# Mutations in an antibody Fv against a Knr4/Smi1-like protein

The starting design is an antibody Fv lying across helices and adjoining loops of a Knr4/Smi1-like domain-containing protein from Bacillales. All structures and binding outcomes here are computed; none has been measured.

Target sequence: MSRVTWLFTDGAIDEQVIIAVENSFGVRFPDDYRECIKKNNGGYPEPNIYDINDDEGGAVFDCLLSFTSKDANIEVVYELTSLPEGIIPFARDPFGGLICFNYCDTKDSPSVVFYDQESVNEDKVKLICESFSELIERLYSD

Starting design: VH: QVQLVQSGAEVKKPGASVKVSCKAFGYISKVSVIHWVRQAPGQGLEWVGWINPYLGFTNYAQKFQGRVTMTRDTSISTAYMELSRLRSDDTAVYYCARLSNSLNALDIWGQGTMVTVSS VL: DIQMTQSPSSVSASVGDRVTIACRASESILSVLNWYQQRPGKAPQLLIYAASNLASGVPSRFSGSGSGTDFTLTINSLQPEDFATYYCQQAYSLHNTFGGGTKLEIK

Structure prediction before any mutation:
């Protein structure tokens, strides 16, 4: 398992900040993500490379979307993006893609999907893995 | 500049259903949920539930689970609450209210819809 | 569910008085507690959010305090327009709850 270092964070946040964002979306975020975002809000992971699937490798996890910054803010990104129902972004790549939780079939155990803003067909949403922690464990260096 | 306008008063018999609408005018954030809160005559506020109109997620108070359904039509900026198998103790004013994401509080309320359940 | 208990259920006071209303949660809700004012025949209006922050347009004679389980709303120098019922609300849980209300009557 790779150890991930989070760089350039916006600082630690209190649980009430997370609760306010959760209430705005009407969901509870998974515990593993909540614990990460408390400490590493808006952070950039190192290592930061993952494979979307067997055919699409070498994707970049740029940063966690921030609960507090006006730049790359989770609510602002959601407002500005035409995301499918049940899809909530939590991180971005450097090329306009979004890493998202998929709540379509669950209220409490969302899978992790990639959203390709540039796709014009049914391939806009691609499964990566089954949890936030699984994604973080998959991060590697080039 | 945001305003919530609700449908008019309803008189229903026990066992019937009622569907109350809540139309939003002005800007509403895509992440703002709509809450439904009722108030029986002379009584306090009772939370019924909420809907995220864009994502479609709902949460209902346990008391109403199985009898309430919250839906929306985002093309006309309208949320709905339907309550089935009405009883006399469902007689109340039903409010919709917007959750402000920046305040985490219900900052805009509809005018209320009186629902009367009587024989 | 998180139970919210308000006291007193009603109070009579004169213009100029200081009034304090209490709200207690059955478990810690941090500071995720809102206060609403409801005048007779009107919809509720947001008064205070996050325990202590005044909503826009609310006069400075209103104040809120508390965290955890115990919260208070205070009105300094009561005015005739403050005749209303006051409700606390926890927004800590996705499953919200309101207090039972405190009716303020002006003598």
């Amino acid at each position: 398992m790779s150890r991930v270092t989070w760089l350039f964070t916006d600082g630690a946040i209190d649980e009430q900040v997370i609760i306010a964002v959760e209430n705005s979306f009407g969901v509870r975020f998974p515990d593993d993500y909540r614990e990460c975002i408390k400490k590493n809000n808006g952070g950039y992971p190192e290592p930061n490379i993952y494979d979307i699937n067997d055919d699409e490798g070498g994707a970049v996890f740029d940063c966690l979307l921030s609960f507090t910054s006006k730049d790359a803010n989770i609510e602002v990104v959601y407002e500005l993006t035409s995301l499918p129902e049940g899809i909530i972004p939590f991180a971005r790549d450097p090329f306009g893609g979004l890493i998202c939780f998929n709540y379509c079939d669950t209220k409490d155990s969302p899978s992790v999907v990639f959203y390709d803003q540039e796709s014009v067909n049914e391939d806009k949403v691609k499964l990566i893995c089954e949890s936030f922690s699984e994604l973080i464990e998959r991060l590697y260096s080039d | 500049q945001v305003q919530l306008v609700q449908s008019g008063a309803e008189v229903k018999k026990p066992g019937a259903s009622v569907k109350v609408s809540c139309k939003a005018f002005g800007y509403i954030s895509k992440v703002s949920v709509i809450h439904w809160v009722r108030q029986a005559p002379g009584q306090g506020l009772e939370w019924v539930g909420w809907i995220n109109p864009y994502l479609g997620f709902t949460n209902y108070a346990q008391k109403f689970q199985g009898r309430v359904t919250m839906t929306r039509d985002t093309s006309i900026s309208t949320a709905y609450m339907e309550l089935s198998r009405l009883r006399s103790d469902d007689t109340a004013v039903y409010y919709c209210a917007r959750l402000s994401n920046s305040l985490n509080a219900l900052d805009i309320w509809g005018q209320g819809t009186m629902v009367t359940v009587s024989s | 569910d998180i139970q919210m208990t308000q006291s007193p259920s009603s109070v009579s006071a004169s213009v100029g008085d200081r009034v304090t209303i209490a709200c207690r949660a059955s478990e810690s809700i941090l500071s995720v507690l809102n206060w609403y004012q409801q005048r007779p025949g009107k919809a509720p209006q947001l008064l205070i959010y996050a325990a202590s922050n005044l909503a826009s347009g609310v006069p400075s004679r209103f104040s809120g305090s508390g965290s955890g389980t115990d919260f208070t709303l205070t009105i300094n120098s009561l005015q005739p327009e403050d005749f209303a019922t006051y409700y606390c609300q926890q927004a800590y849980s996705l499953h919200n709850t309101f207090g039972g209300g405190t009716k303020l009557e002006i003598k």

Numbering is sequential along each chain. Antibody residues are marked heavy or light, and unmarked residues belong to the target.

Heavy Y27, S29 and K30 hydrogen-bond to target E79, while heavy V31, Y54, L55 and F57 cover a largely hydrophobic patch around target F25, V27, Y78 and I88. Heavy R72 forms a salt bridge with target E85. Both CDR3 loops meet N23, and the light chain extends over E15, Q16, I19 and R28.

## Round 1: heavy Y54F, heavy L55T, light L94K

Heavy Y54 initially rests on Y78, heavy L55 on F25, Y78 and I88, and light L94 on V27 and R28. With these mutations engineered in, the target is predicted to find the Fv a far looser partner. No reliable pose emerges. Lysine beside target R28 may cause repulsion, though its effect is not isolated.

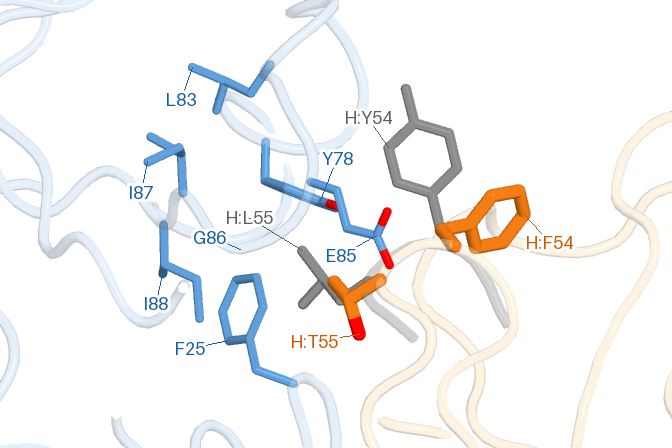
Heavy L55T and Y54F laid onto the earlier pose near target F25, Y78 and I88, with old side chains gray, new ones orange and target residues blue. In every panel, a dashed line is a polar contact in that particular model; only those that persist from model to model count as bonds in the text.

## Round 2: heavy V33I, heavy N52R, light S31N

Heavy N52 hydrogen-bonds to the F25 backbone, heavy V33 grazes N23, S24 and G26, and light S31 grazes Q16. With these changes, predicted affinity falls sharply. The Fv cannot be placed with confidence; arginine may be too long for a site so near the target backbone.

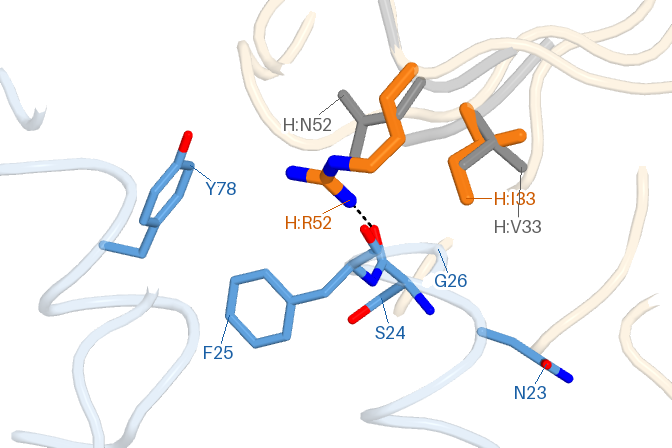
Heavy N52R and V33I beside target S24, F25 and G26.

## Round 3: heavy Y54R, light V32T, light L94S

These mutations replace heavy Y54 against Y78, light V32 against Q16, and light L94 against V27 and R28. There is reason to expect much weaker binding. The pose is uncertain, but making all three positions more polar plausibly sacrifices useful packing.

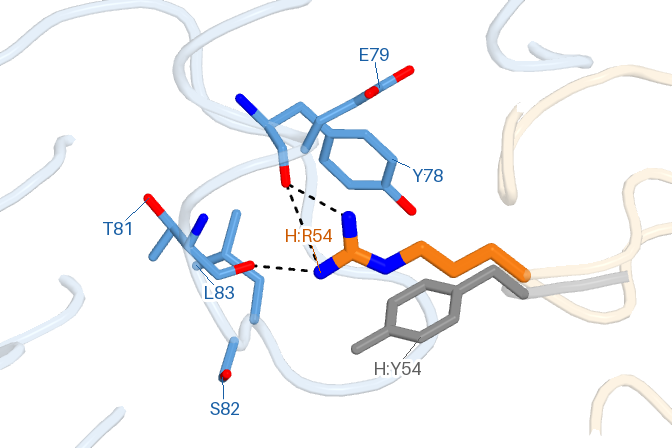
Heavy Y54R near target Y78, E79 and T81.

## Round 4: heavy V31P, Y54R and N101P

Heavy V31 contacts S24, F25 and Y78, heavy Y54 contacts Y78, and heavy N101 skims S24 and E75. If these mutations are made, modelled binding goes down.

Heavy R54 retains Y78 contact and bonds to the Y78 and T81 backbone, while heavy P101 meets S24. However, heavy P31 has no stable contact, and heavy Y27 and S29 lose their bonds to target E79, suggesting that this combination unseats CDR-H1.

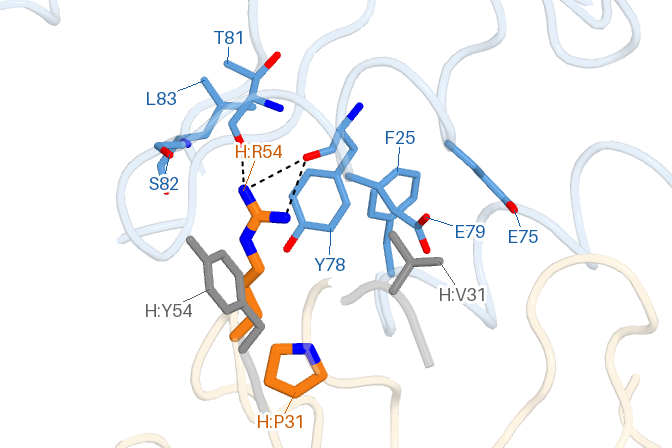
Heavy Y54R and V31P near target F25, Y78 and E79.

## Round 5: heavy K30Y, heavy L99I, light S31N

Heavy K30 lies against Y78 and E79 and hydrogen-bonds with E79 and the T81 backbone. Heavy L99 contacts N23, and light S31 brushes Q16. As a result of the mutations, computed affinity drops steeply. No dependable pose remains, perhaps because tyrosine cannot reproduce lysine's flexible, positively charged reach.

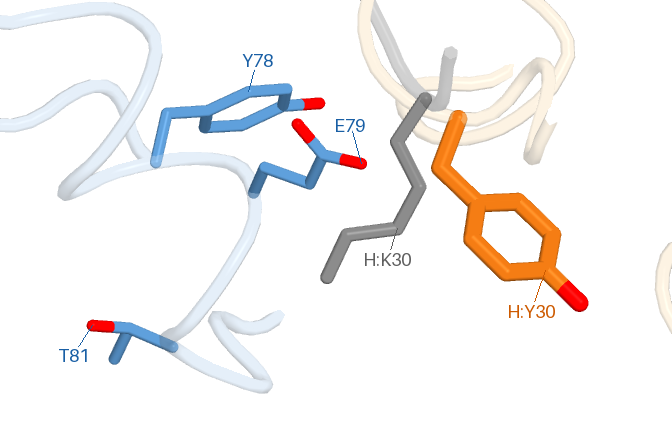
Heavy K30Y beside target Y78, E79 and T81.

## Round 6: heavy G56R, heavy F57L, light S31R

Heavy F57 covers V27, G86, I88 and Y103, whereas heavy G56 only just reaches E85 and light S31 skims Q16. The target is expected to find this variant a much looser partner.

Heavy R56 gains a salt bridge to E85 and light R31 settles against Q16, but heavy L57 makes only glancing contact. The gains apparently cannot replace the ring's broad packing. The starting design remains the running best.

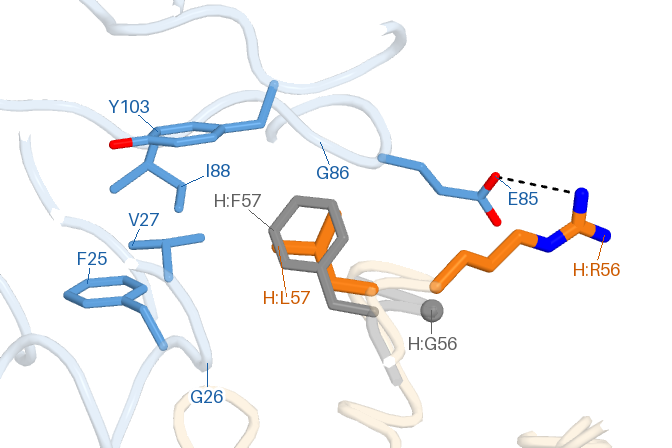
Heavy F57L and G56R near target V27, E85, I88 and Y103.

## Round 7: heavy V33T, N101P and N104Y

Heavy V33 grazes N23, S24 and G26, and heavy N101 grazes S24 and E75. Heavy N104 touches A20 and hydrogen-bonds to N23. With these changes, affinity is predicted to increase, and the variant becomes the running best.

Heavy T33 bonds to the N23 backbone, heavy Y104 to E75, and the heavy S32 backbone to that of target S24. Heavy P101 has no persistent contact but may stiffen its loop. The new hydrogen bonds plausibly help, although no mutation can be credited alone.

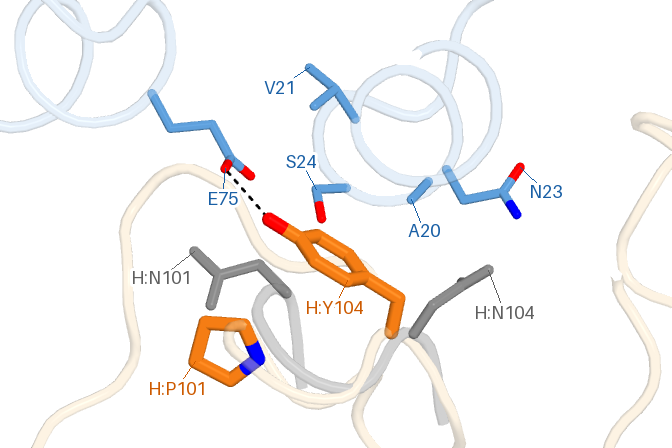
Heavy N104Y and N101P near target A20, S24 and E75.

## Round 8: heavy V31I, N52K and Y104I

Heavy V31 now contacts F25, E75 and Y78, heavy N52 bonds to the S24 and F25 backbone, and heavy Y104 spans A20 and E75. There is reason to expect far weaker binding. No trustworthy pose results. As in round 2, a long cation at heavy position 52 may fit poorly.

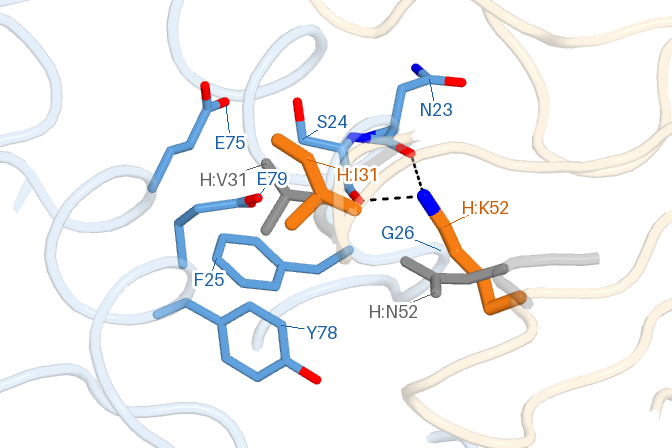
Heavy V31I and N52K near target S24, F25 and Y78.

## Round 9: heavy V31P, N52Q and Y104N

The same residues change: heavy V31 against F25, E75 and Y78, heavy N52 along the target backbone, and heavy Y104 against A20 and E75. If these mutations are made, predicted binding goes up, giving a new running best.

Heavy P31 keeps valine's partners, unlike in round 4, so its fit seems to depend on its neighbours. Heavy Q52 bonds to the S24 backbone and touches F25, while heavy N104 regains N23. Heavy L55 adds a backbone bond to G86, although heavy S29 and T33 lose hydrogen bonds. The loops may be better seated overall.

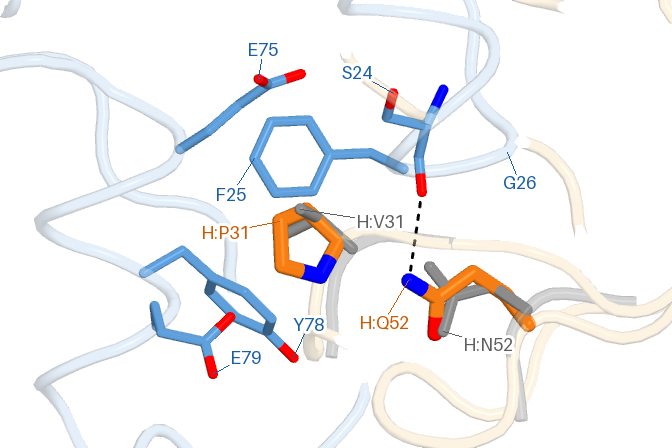
Heavy V31P and N52Q near target S24, F25, E75 and Y78.

## Round 10: heavy L55S, light A91N, light S93T

Heavy L55 nestles among F25, Y78, G86 and I88. Light A91 bonds through its backbone to N23, and light S93 has no consistent partner. Following these mutations, computed affinity roughly holds, and the running best is unchanged.

Heavy S55 gives up most packing and the G86 bond, light N91 keeps the backbone bond, and light T93 brushes N23. The contacts do not explain why so little is lost.

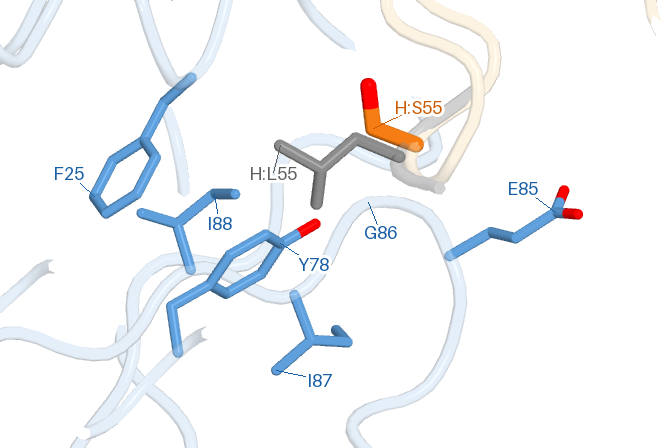
Heavy L55S beside target F25, Y78, G86 and I88.

## Round 11: heavy S32T, light A91N, light S93T

Heavy S32 and light A91 use their backbones to bond to target S24 and N23, respectively; light S93 lacks a stable contact. The target is predicted to find this variant a tighter partner, and it becomes the running best.

Both bonds persist, and light T93 grazes R28. The contacts offer no clear explanation, though the new side chains may support loop shape.

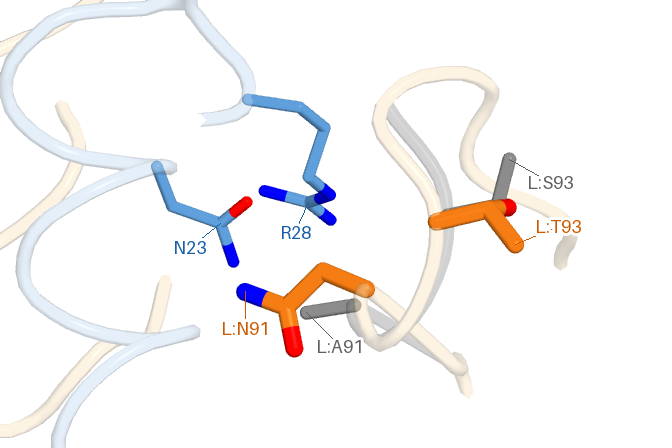
Light A91N and S93T near target N23 and R28.

## Round 12: heavy P31V, heavy T32S, light N91A

Heavy P31 contacts S24, F25, E75 and Y78, while heavy T32 and light N91 hold backbone bonds to target S24 and N23. With these reversions, affinity is expected to decrease.

Heavy V31 and light A91 keep the same partners, but heavy S32 loses its bond. Since serine made that bond earlier, the combination probably matters more than serine alone.

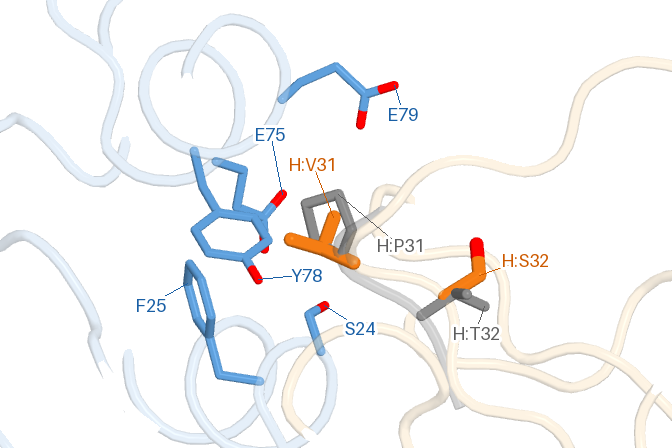
Heavy P31V and T32S near target S24, F25 and Y78.

## Round 13: heavy P31R, F57I and L99Q

Heavy P31 sits among S24, F25, E75 and Y78, heavy F57 covers V27, G86 and Y103, and heavy L99 touches N23. There is reason to expect much weaker binding.

Heavy R31 forms salt bridges with E75 and E79, and heavy Q99 bonds to the N23 backbone. Yet heavy I57 retains only V27, and heavy T32 loses its S24 bond. Added charge pairs again seem unable to offset a poorer fit.

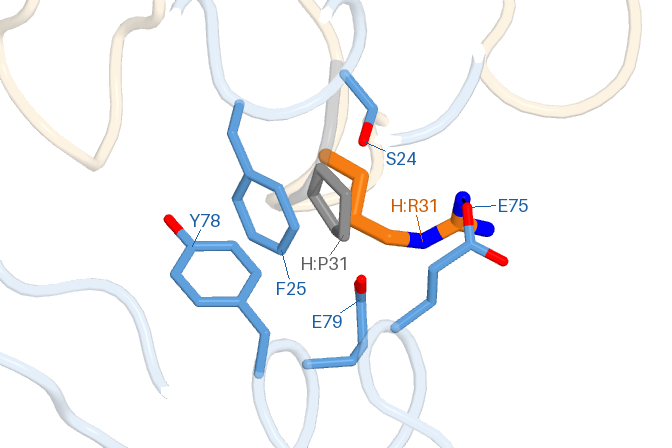
Heavy P31R near target E75, Y78 and E79.

## Round 14: heavy L55I, F57M and L99Q

Heavy L55 contacts F25, Y78, G86 and I88, heavy F57 contacts V27, G86 and Y103, and heavy L99 meets N23. If these mutations are made, modelled binding goes down.

Heavy I55 preserves most contacts, and heavy Q99 bonds to the N23 backbone. Heavy M57 reaches V27 and K107 but leaves G86 and Y103. That loss, with the light chain's lost R28 contacts, may explain the decline.

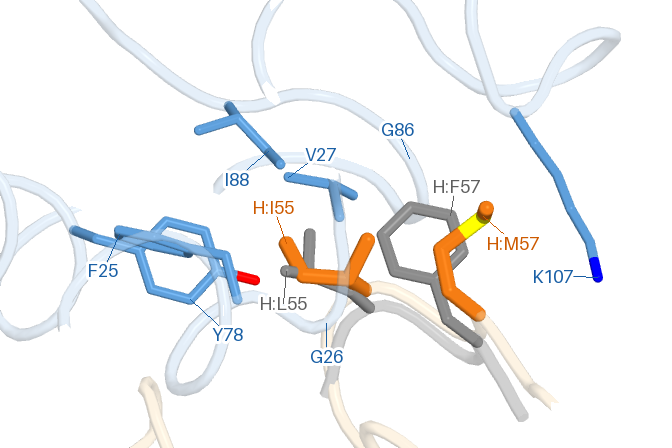
Heavy L55I and F57M near target F25, V27, I88 and K107.

## Round 15: heavy P31V, L55K and F57Y

Heavy P31 and heavy L55 both lean on target F25 and Y78, while heavy F57 covers V27, G86 and Y103. As a result of these mutations, predicted affinity decreases greatly. The pose is unresolved; burying lysine in a hydrophobic patch is a plausible cause, and tyrosine's hydroxyl may also interfere.

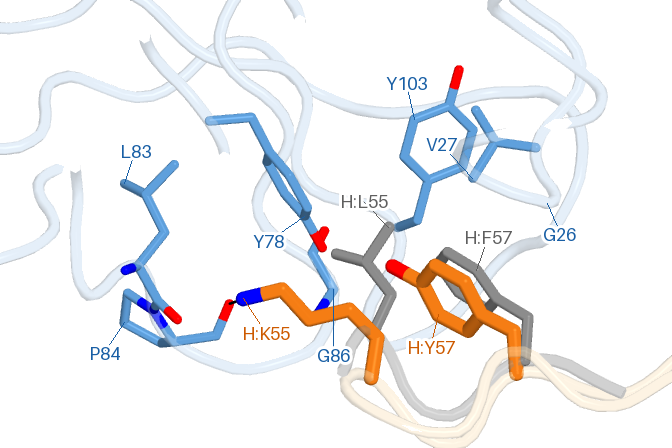
Heavy F57Y and L55K near target V27, Y78, G86 and Y103.

## Final design: heavy V31P, S32T, V33T, N52Q and N101P; light A91N and S93T

The round 11 design is the best overall. It has a confidently modelled interface and is predicted to bind far better than the start.

Final sequence: VH: QVQLVQSGAEVKKPGASVKVSCKAFGYISKPTTIHWVRQAPGQGLEWVGWIQPYLGFTNYAQKFQGRVTMTRDTSISTAYMELSRLRSDDTAVYYCARLSPSLNALDIWGQGTMVTVSS VL: DIQMTQSPSSVSASVGDRVTIACRASESILSVLNWYQQRPGKAPQLLIYAASNLASGVPSRFSGSGSGTDFTLTINSLQPEDFATYYCQQNYTLHNTFGGGTKLEIK

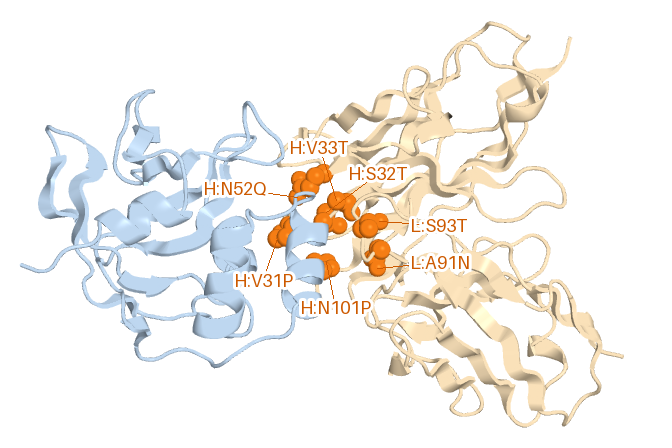
The final complex, with the target pale blue, the Fv pale orange and side chains that differ from the start as orange spheres.

The predictions favor hydrophobic cover over target F25, V27, Y78 and Y103, with phenylalanine at heavy 57 and tyrosine at heavy 54. Every variant replacing either ring fares worse, though always alongside other mutations. Leucine suits heavy 55, where serine is tolerated in one combination.

Around this patch, they favor compact or neutral polar residues facing target N23, S24 and F25: proline at heavy 31 with suitable neighbours, threonine at heavy 32, and amides at heavy 52, heavy 104 and light 91. Heavy Y27 and K30 hold target E79, heavy R72 pairs with target E85, and light L94 covers target V27 and R28.

The predictions disfavor combinations that put long cations at heavy 31, 52, 54 or 55, make light 94 polar, or trade aromatic packing for extra salt bridges.